Q: What chemical problem does this site on the GGDEF domain-containing protein from Brucella pose?

A: A binder must pair with an exposed strand edge and cover the neighbouring helix, accommodating both greasy and charged side chains. All structures and binding changes here are computed, not measured.

Q: Here are the sequences.

Target: MLAIDRDGIKTVNARYGHAMGDAILEATARRLTAITGDGDLVARMGGDEFLIAHCGDQQSGIRLAGAIVAAMRQPILAGGIASDVGVSIGGIWSQQKSALEELLADADALLYQVKGEGKDGLRFSAYGKR

Starting minibinder: MSKIERHVAKMRKEFPEKLDITLKSDTGKGVEIEFRLKKSQIHKGFTPALTNSIVAHAAEIHEDLNMAEISIRRDPKNPNIINVKFKRP

Co-folded model of the target and the binder:
């Protein structure tokens, strides 16, 4: 489970207007869909937040989160303006089925840690090893 | 050589012209590794390819040492640094 937040959307909206922020979020969604596989579920949870349900081991989850961070550092061209805002990711892996609410809460807590530490990165943990 | 030192040595051999790699700490609580762009690479920055390579090595370390948590993040004060931190179980 990956909880993902696009860095700096509020700043983009303030400087260039909400239409530019929306364009960046749509491009973000397209990049997430291109990076993820057919077995992955991508959901937009609100304005600047996304969730990904990825089936795999811990290494594949870390690699997916890293690929997203790497891809989001590439500029997005919208309205002739290049934007290179980053992304913050909290990831949680569980070997066994766990309550979805607990996994989401843990992924969200890891996401908030990344944002509090300066954004533009990931934290990834195994459920029950924290 | 410890497992961490072997991984660091392998990465130094893979990125001799791109990165200065420093093992900042290795304790019973965790491991911290600094990936600093060499001066010749600062104009390029951390490309997707280089970032994905760093992440791949970090994921291998995480698995090889059975780490509880991993953090991979650009240093907030220096965009030419990626910090990788591991927590031990």

Is a mutant with binder edits P48->W, E69->R and R74->K likely to strengthen binding?

A: No, it probably weakens it greatly, and no reliable complex emerges. Binder E69 forms a salt bridge with target R123, so arginine could bring repulsion, but the edits cannot be separated.

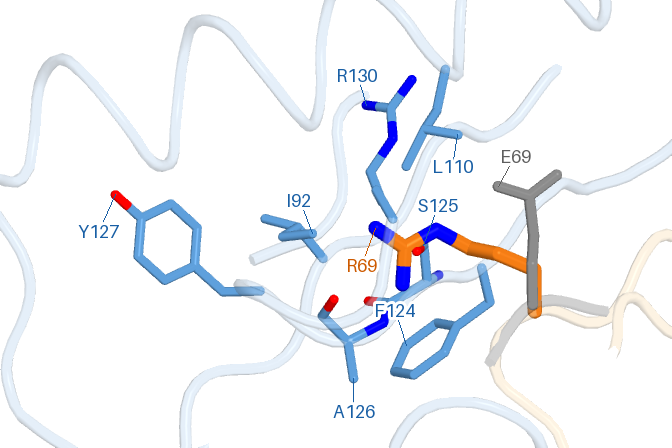
E69->R is overlaid on the earlier pose near target F124, S125 and R130, with the old side chain gray, the new orange and target residues blue. Only one of the repeated predictions is pictured each time, with dashes for its possible hydrogen bonds; the text goes by what most predictions agree on, which may be fewer bonds.

Q: With H62->W, is binding tightened or loosened?

A: Tightened, by the look of it. On the binder's third helix, histidine rests against target Q58 and I62. Tryptophan also reaches target F124, S125 and A126 and hydrogen-bonds to Q58, so the larger ring presumably buries more surface. This becomes the parent sequence, the best so far.

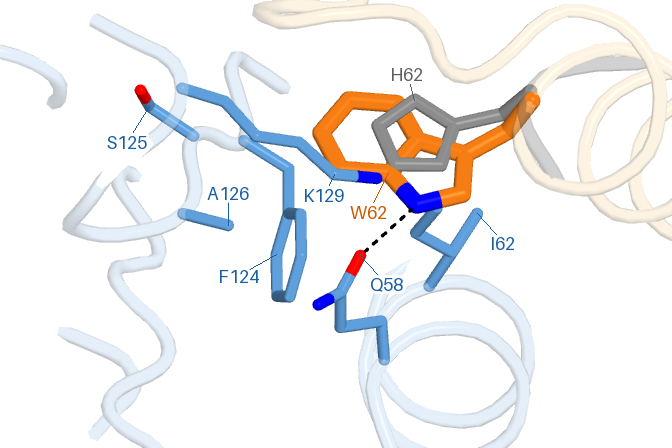
H62->W is shown with target Q58, I62 and F124.

Q: Suppose someone swaps in W62->F. Is that an upgrade?

A: No, a predicted wash, so tryptophan stays. Phenylalanine still touches target Q58, I62 and A126 without the hydrogen bond, suggesting that bond is dispensable.

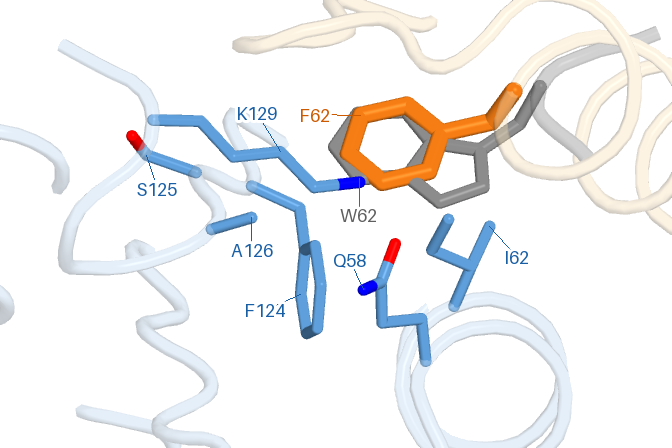
W62->F is shown with target Q58, I62 and A126.

Q: Does the E63->A, E69->A, P76->A mutant bind better than the parent sequence?

A: No, it is predicted to bind far more poorly. Binder position 63 still touches target Q59, and 76 stays peripheral. Losing the salt bridge from binder E69 to target R123 is the likeliest cause, though it is not isolated.

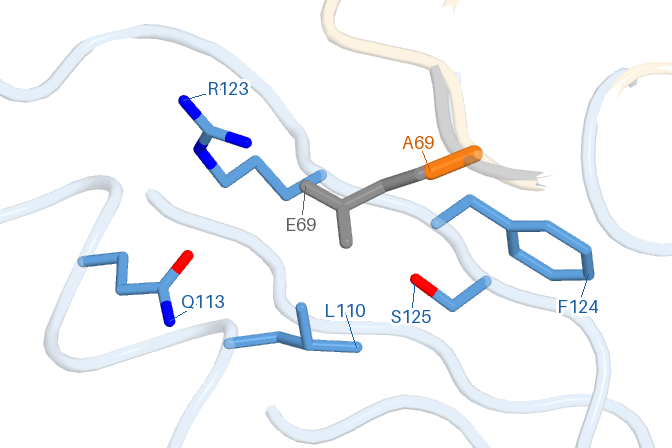
E69->A is shown with target R123, F124 and S125.

Q: Is A68->K likely to strengthen binding?

A: No, it is probably neutral and is not kept. This residue on the binder's third strand holds target S125 through its backbone, which lysine preserves while side-chain contact shifts from target K129 to R130.

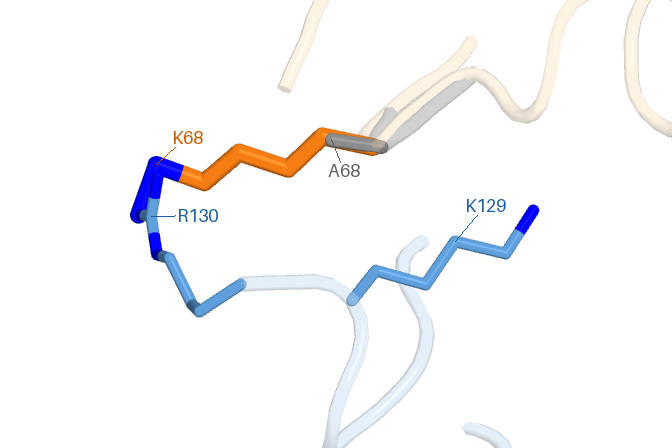
A68->K is shown with target K129 and R130.

Q: Do N66->A, I72->V and K87->L tighten or loosen binding?

A: They loosen it sharply, in the model. The binder's loop loses its hydrogen bonds to target K129, and binder W62 loses its bond to target Q58. Valine still pairs with target L122, while leucine makes no lasting contact. No single edit can be blamed.

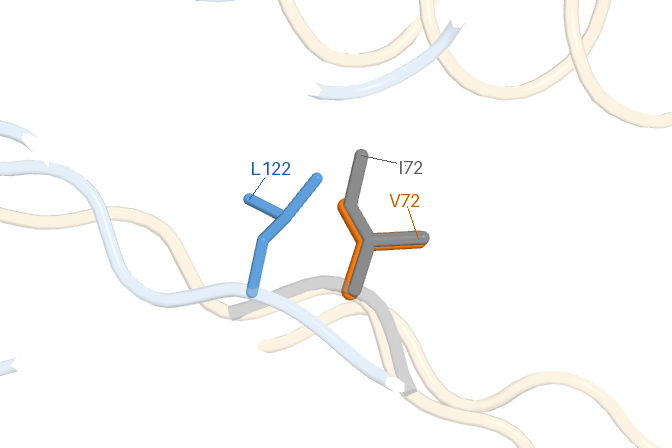
I72->V is shown with target L122.

Q: Would swapping in R73->Q be an upgrade?

A: Yes, a predicted upgrade, and it joins the parent sequence. On the binder's third strand, arginine hydrogen-bonds to the backbone of target E117. Glutamine bonds instead to the backbone of target V114 and K119, still resting against E117 and G121. Its shorter, neutral amide apparently suits this helix end and loop.

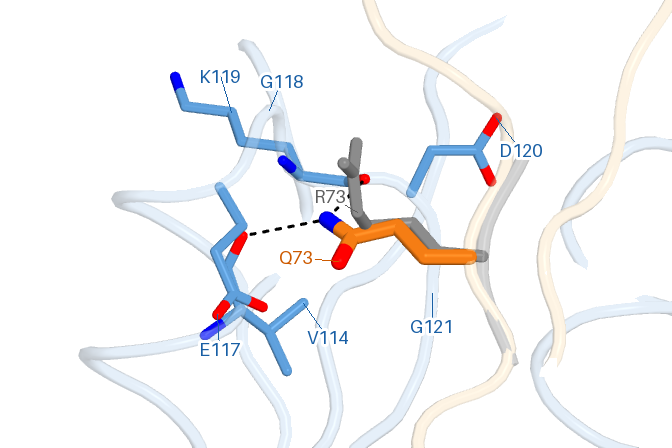
R73->Q is shown with target V114, E117, K119 and G121.

Q: Is the K87->R mutant a better binder than the parent sequence?

A: No, they are predicted to be on par, so lysine stays. On the binder's fourth strand, lysine sits near the similarly charged target R123; arginine merely grazes target S125.

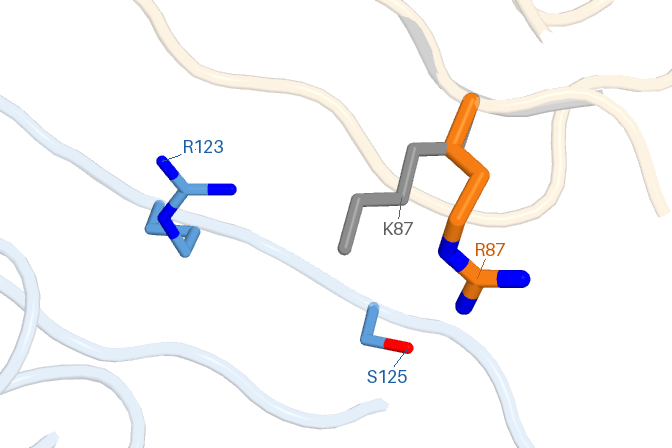
K87->R is shown with target R123 and S125.

Q: Is N52->R likely to strengthen binding?

A: No, probably neutral, and it is dropped. This binder helix position only skims target G66, A67 and A70, and arginine skims A70 alone.

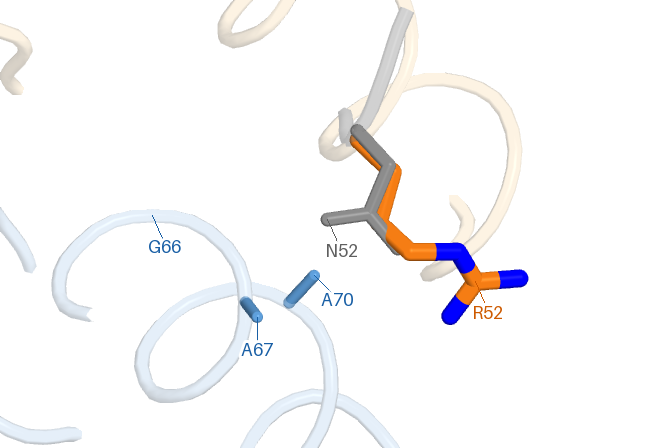
N52->R is shown with target G66, A67 and A70.

Q: With E69->W, is binding tightened or loosened?

A: Loosened, by the look of it. Tryptophan still lies against target R123 and S125 but cannot form the salt bridge, and bulk seems a poor substitute.

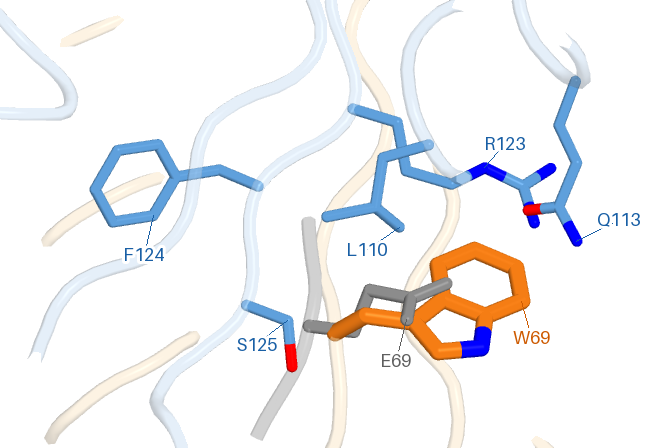
E69->W is shown with target R123 and S125.

Q: Suppose W62->Y, R74->N and K87->R go in together. Is that an upgrade?

A: Yes, a predicted upgrade, and all three enter the parent sequence. Tyrosine covers less than tryptophan but keeps target I62 and the hydrogen bond to Q58. Asparagine retains backbone pairing with target D120, giving up a salt bridge there but removing a positive charge beside target R73. That relief may help, though credit cannot be assigned; K87->R alone looks neutral.

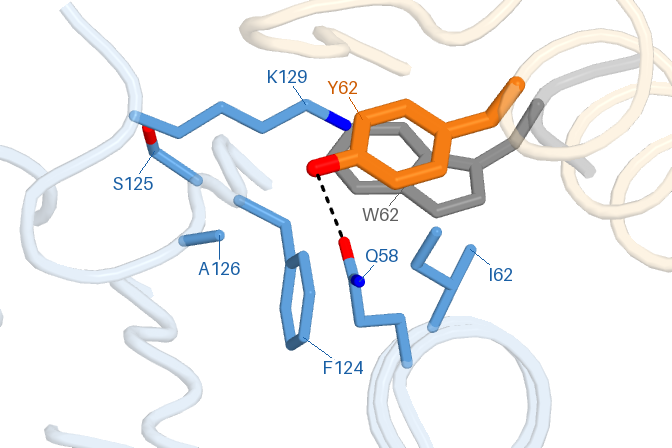
W62->Y is shown with target Q58, I62 and F124.

Q: Does the A56->F, E60->K, S71->T mutant outdo the parent sequence?

A: No, it is a poorer binder in the prediction. Phenylalanine gains contact with target R63, lysine only brushes target Q59, and threonine loses serine's close fit against target R123. Any of them could contribute.

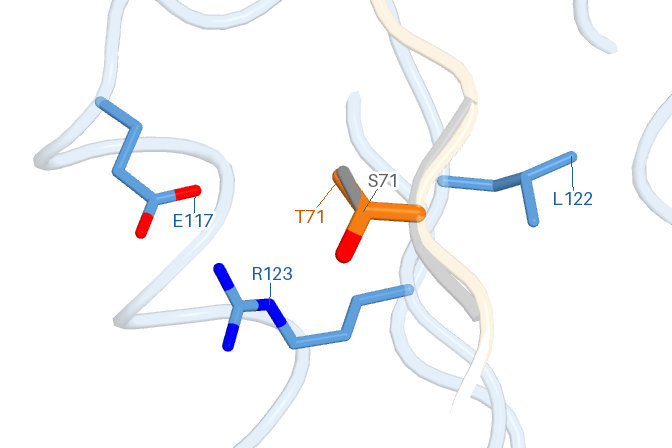
S71->T is shown with target E117, L122 and R123.

Q: Are N52->Q, E69->R and P76->Q likely to strengthen binding?

A: No, they probably weaken it severely, leaving no trustworthy pose. Binder positions 52 and 76 hardly meet the target, so suspicion again falls on placing arginine opposite target R123.

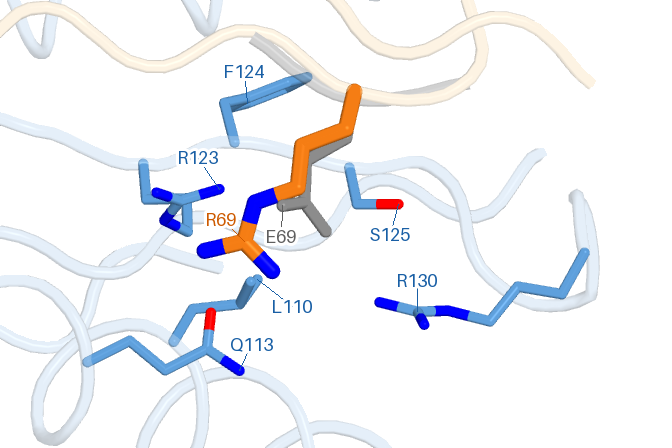
E69->R is overlaid on the earlier pose near target R123 and S125.

Q: With Y62->F, E63->D and Q73->N, is binding tightened or loosened?

A: Greatly loosened, by the look of it. Phenylalanine loses the hydrogen bond to target Q58, though it is tolerated earlier, and aspartate keeps the bond to target Q59. Asparagine seems too short to bond with the backbone of target V114 and K119, a plausible but unisolated cause.

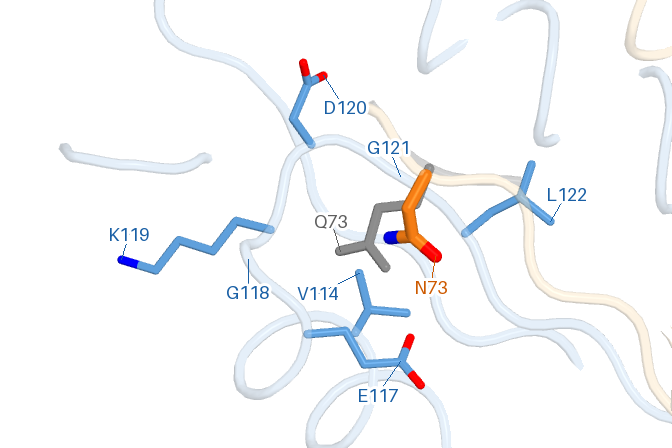
Q73->N is shown with target V114, E117 and K119.

Q: Would swapping in E69->D be an upgrade?

A: No, a large predicted downgrade. The salt bridge to target R123 and the contact with S125 both persist, so the contacts do not explain it. Glutamate's extra length may matter as well as its charge.

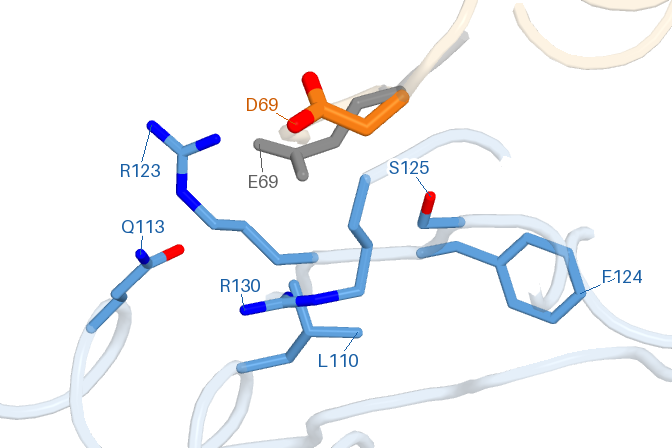
E69->D is shown with target R123 and S125.

Q: Is the A68->Y mutant a better binder than the parent sequence?

A: No, it is predicted to be poorer. The edited residue gains backbone pairing with target A126 and leans on K129, but binder N66 loses its hydrogen bond to that lysine. The ring may disturb the binder's loop in a way that flexible K68 does not.

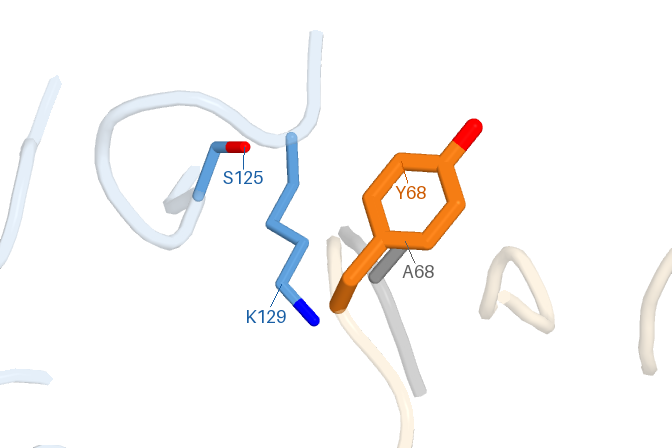
A68->Y is shown with target S125 and K129.

Q: Is S71->D likely to strengthen binding?

A: No, it probably weakens it greatly. Aspartate touches target R123 as serine does, but puts negative charge near target E117, which presumably repels it.

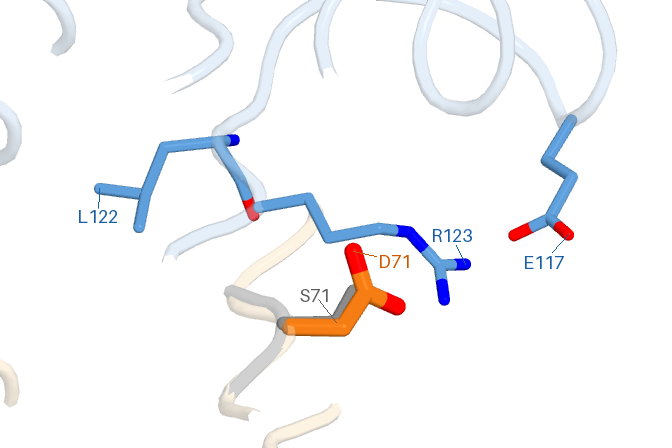
S71->D is shown with target E117, L122 and R123.

Q: Does S71->W tighten or loosen binding?

A: It loosens it, in the model, despite keeping target R123 contact and adding a hydrogen bond to E117. The contacts offer no explanation, though this spot may prefer something small.

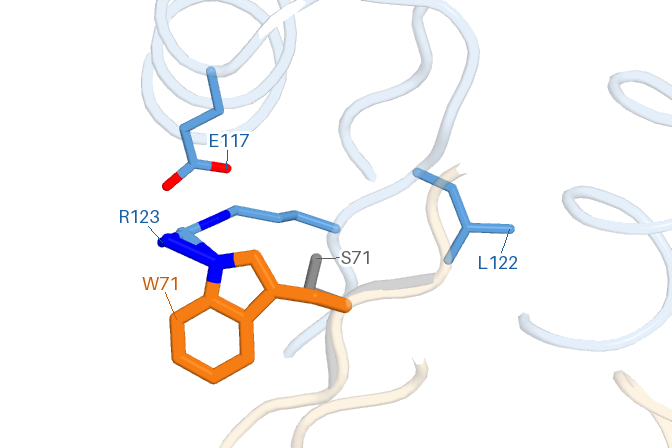
S71->W is shown with target E117, L122 and R123.

Q: Suppose someone swaps in E60->T. Is that an upgrade?

A: No, more of a wash in the prediction, so glutamate stays. Either side chain on this binder helix only brushes target Q59 and R63.

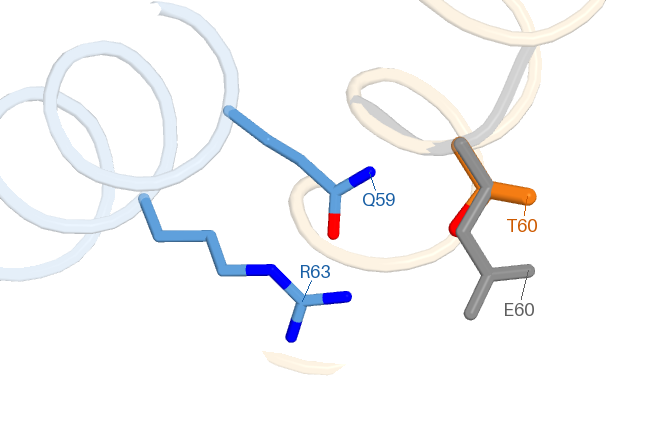
E60->T is shown with target Q59 and R63.

Q: Which design is best overall?

A: The one carrying H62->Y, R73->Q, R74->N and K87->R relative to the start. It is predicted to bind far better, with a confidently modelled interface.

Final sequence: MSKIERHVAKMRKEFPEKLDITLKSDTGKGVEIEFRLKKSQIHKGFTPALTNSIVAHAAEIYEDLNMAEISIQNDPKNPNIINVKFRRP

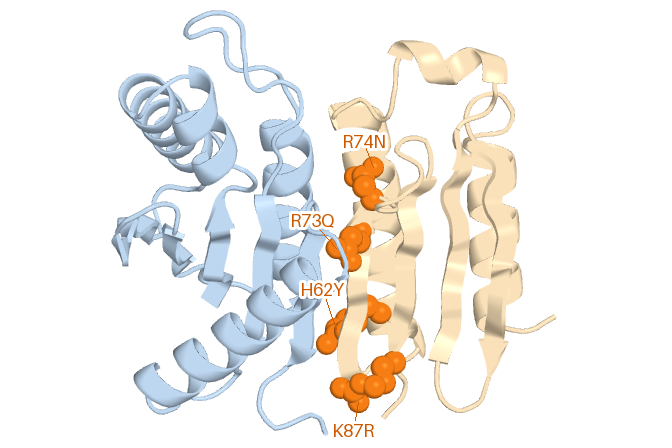
The final complex shows the target in pale blue, the binder in pale orange and side chains differing from the start as orange spheres.

Q: What does this target want from a binder?

A: The predictions favor a strand whose backbone, at binder positions 68, 70, 72 and 74, bonds to target S125, F124, L122 and D120. Binder I70 and I72 supply greasy packing, while T51, V55 and A59 cover the target's helix. Binder E63 hydrogen-bonds to target Q59, and N66 to target K129.

Among the binder's side chains, they favor a large aromatic at 62 against target I62, glutamate at 69 facing target R123, a small neutral serine at 71, and glutamine at 73 to reach the target's backbone. Asparagine at 74 fits, though its own contribution is uncertain. The binder's 52, 60 and 87 offer little in the single edits tried. The predictions argue against shortening or replacing the binder's E69, putting acid or bulk at 71, and placing tyrosine at 68.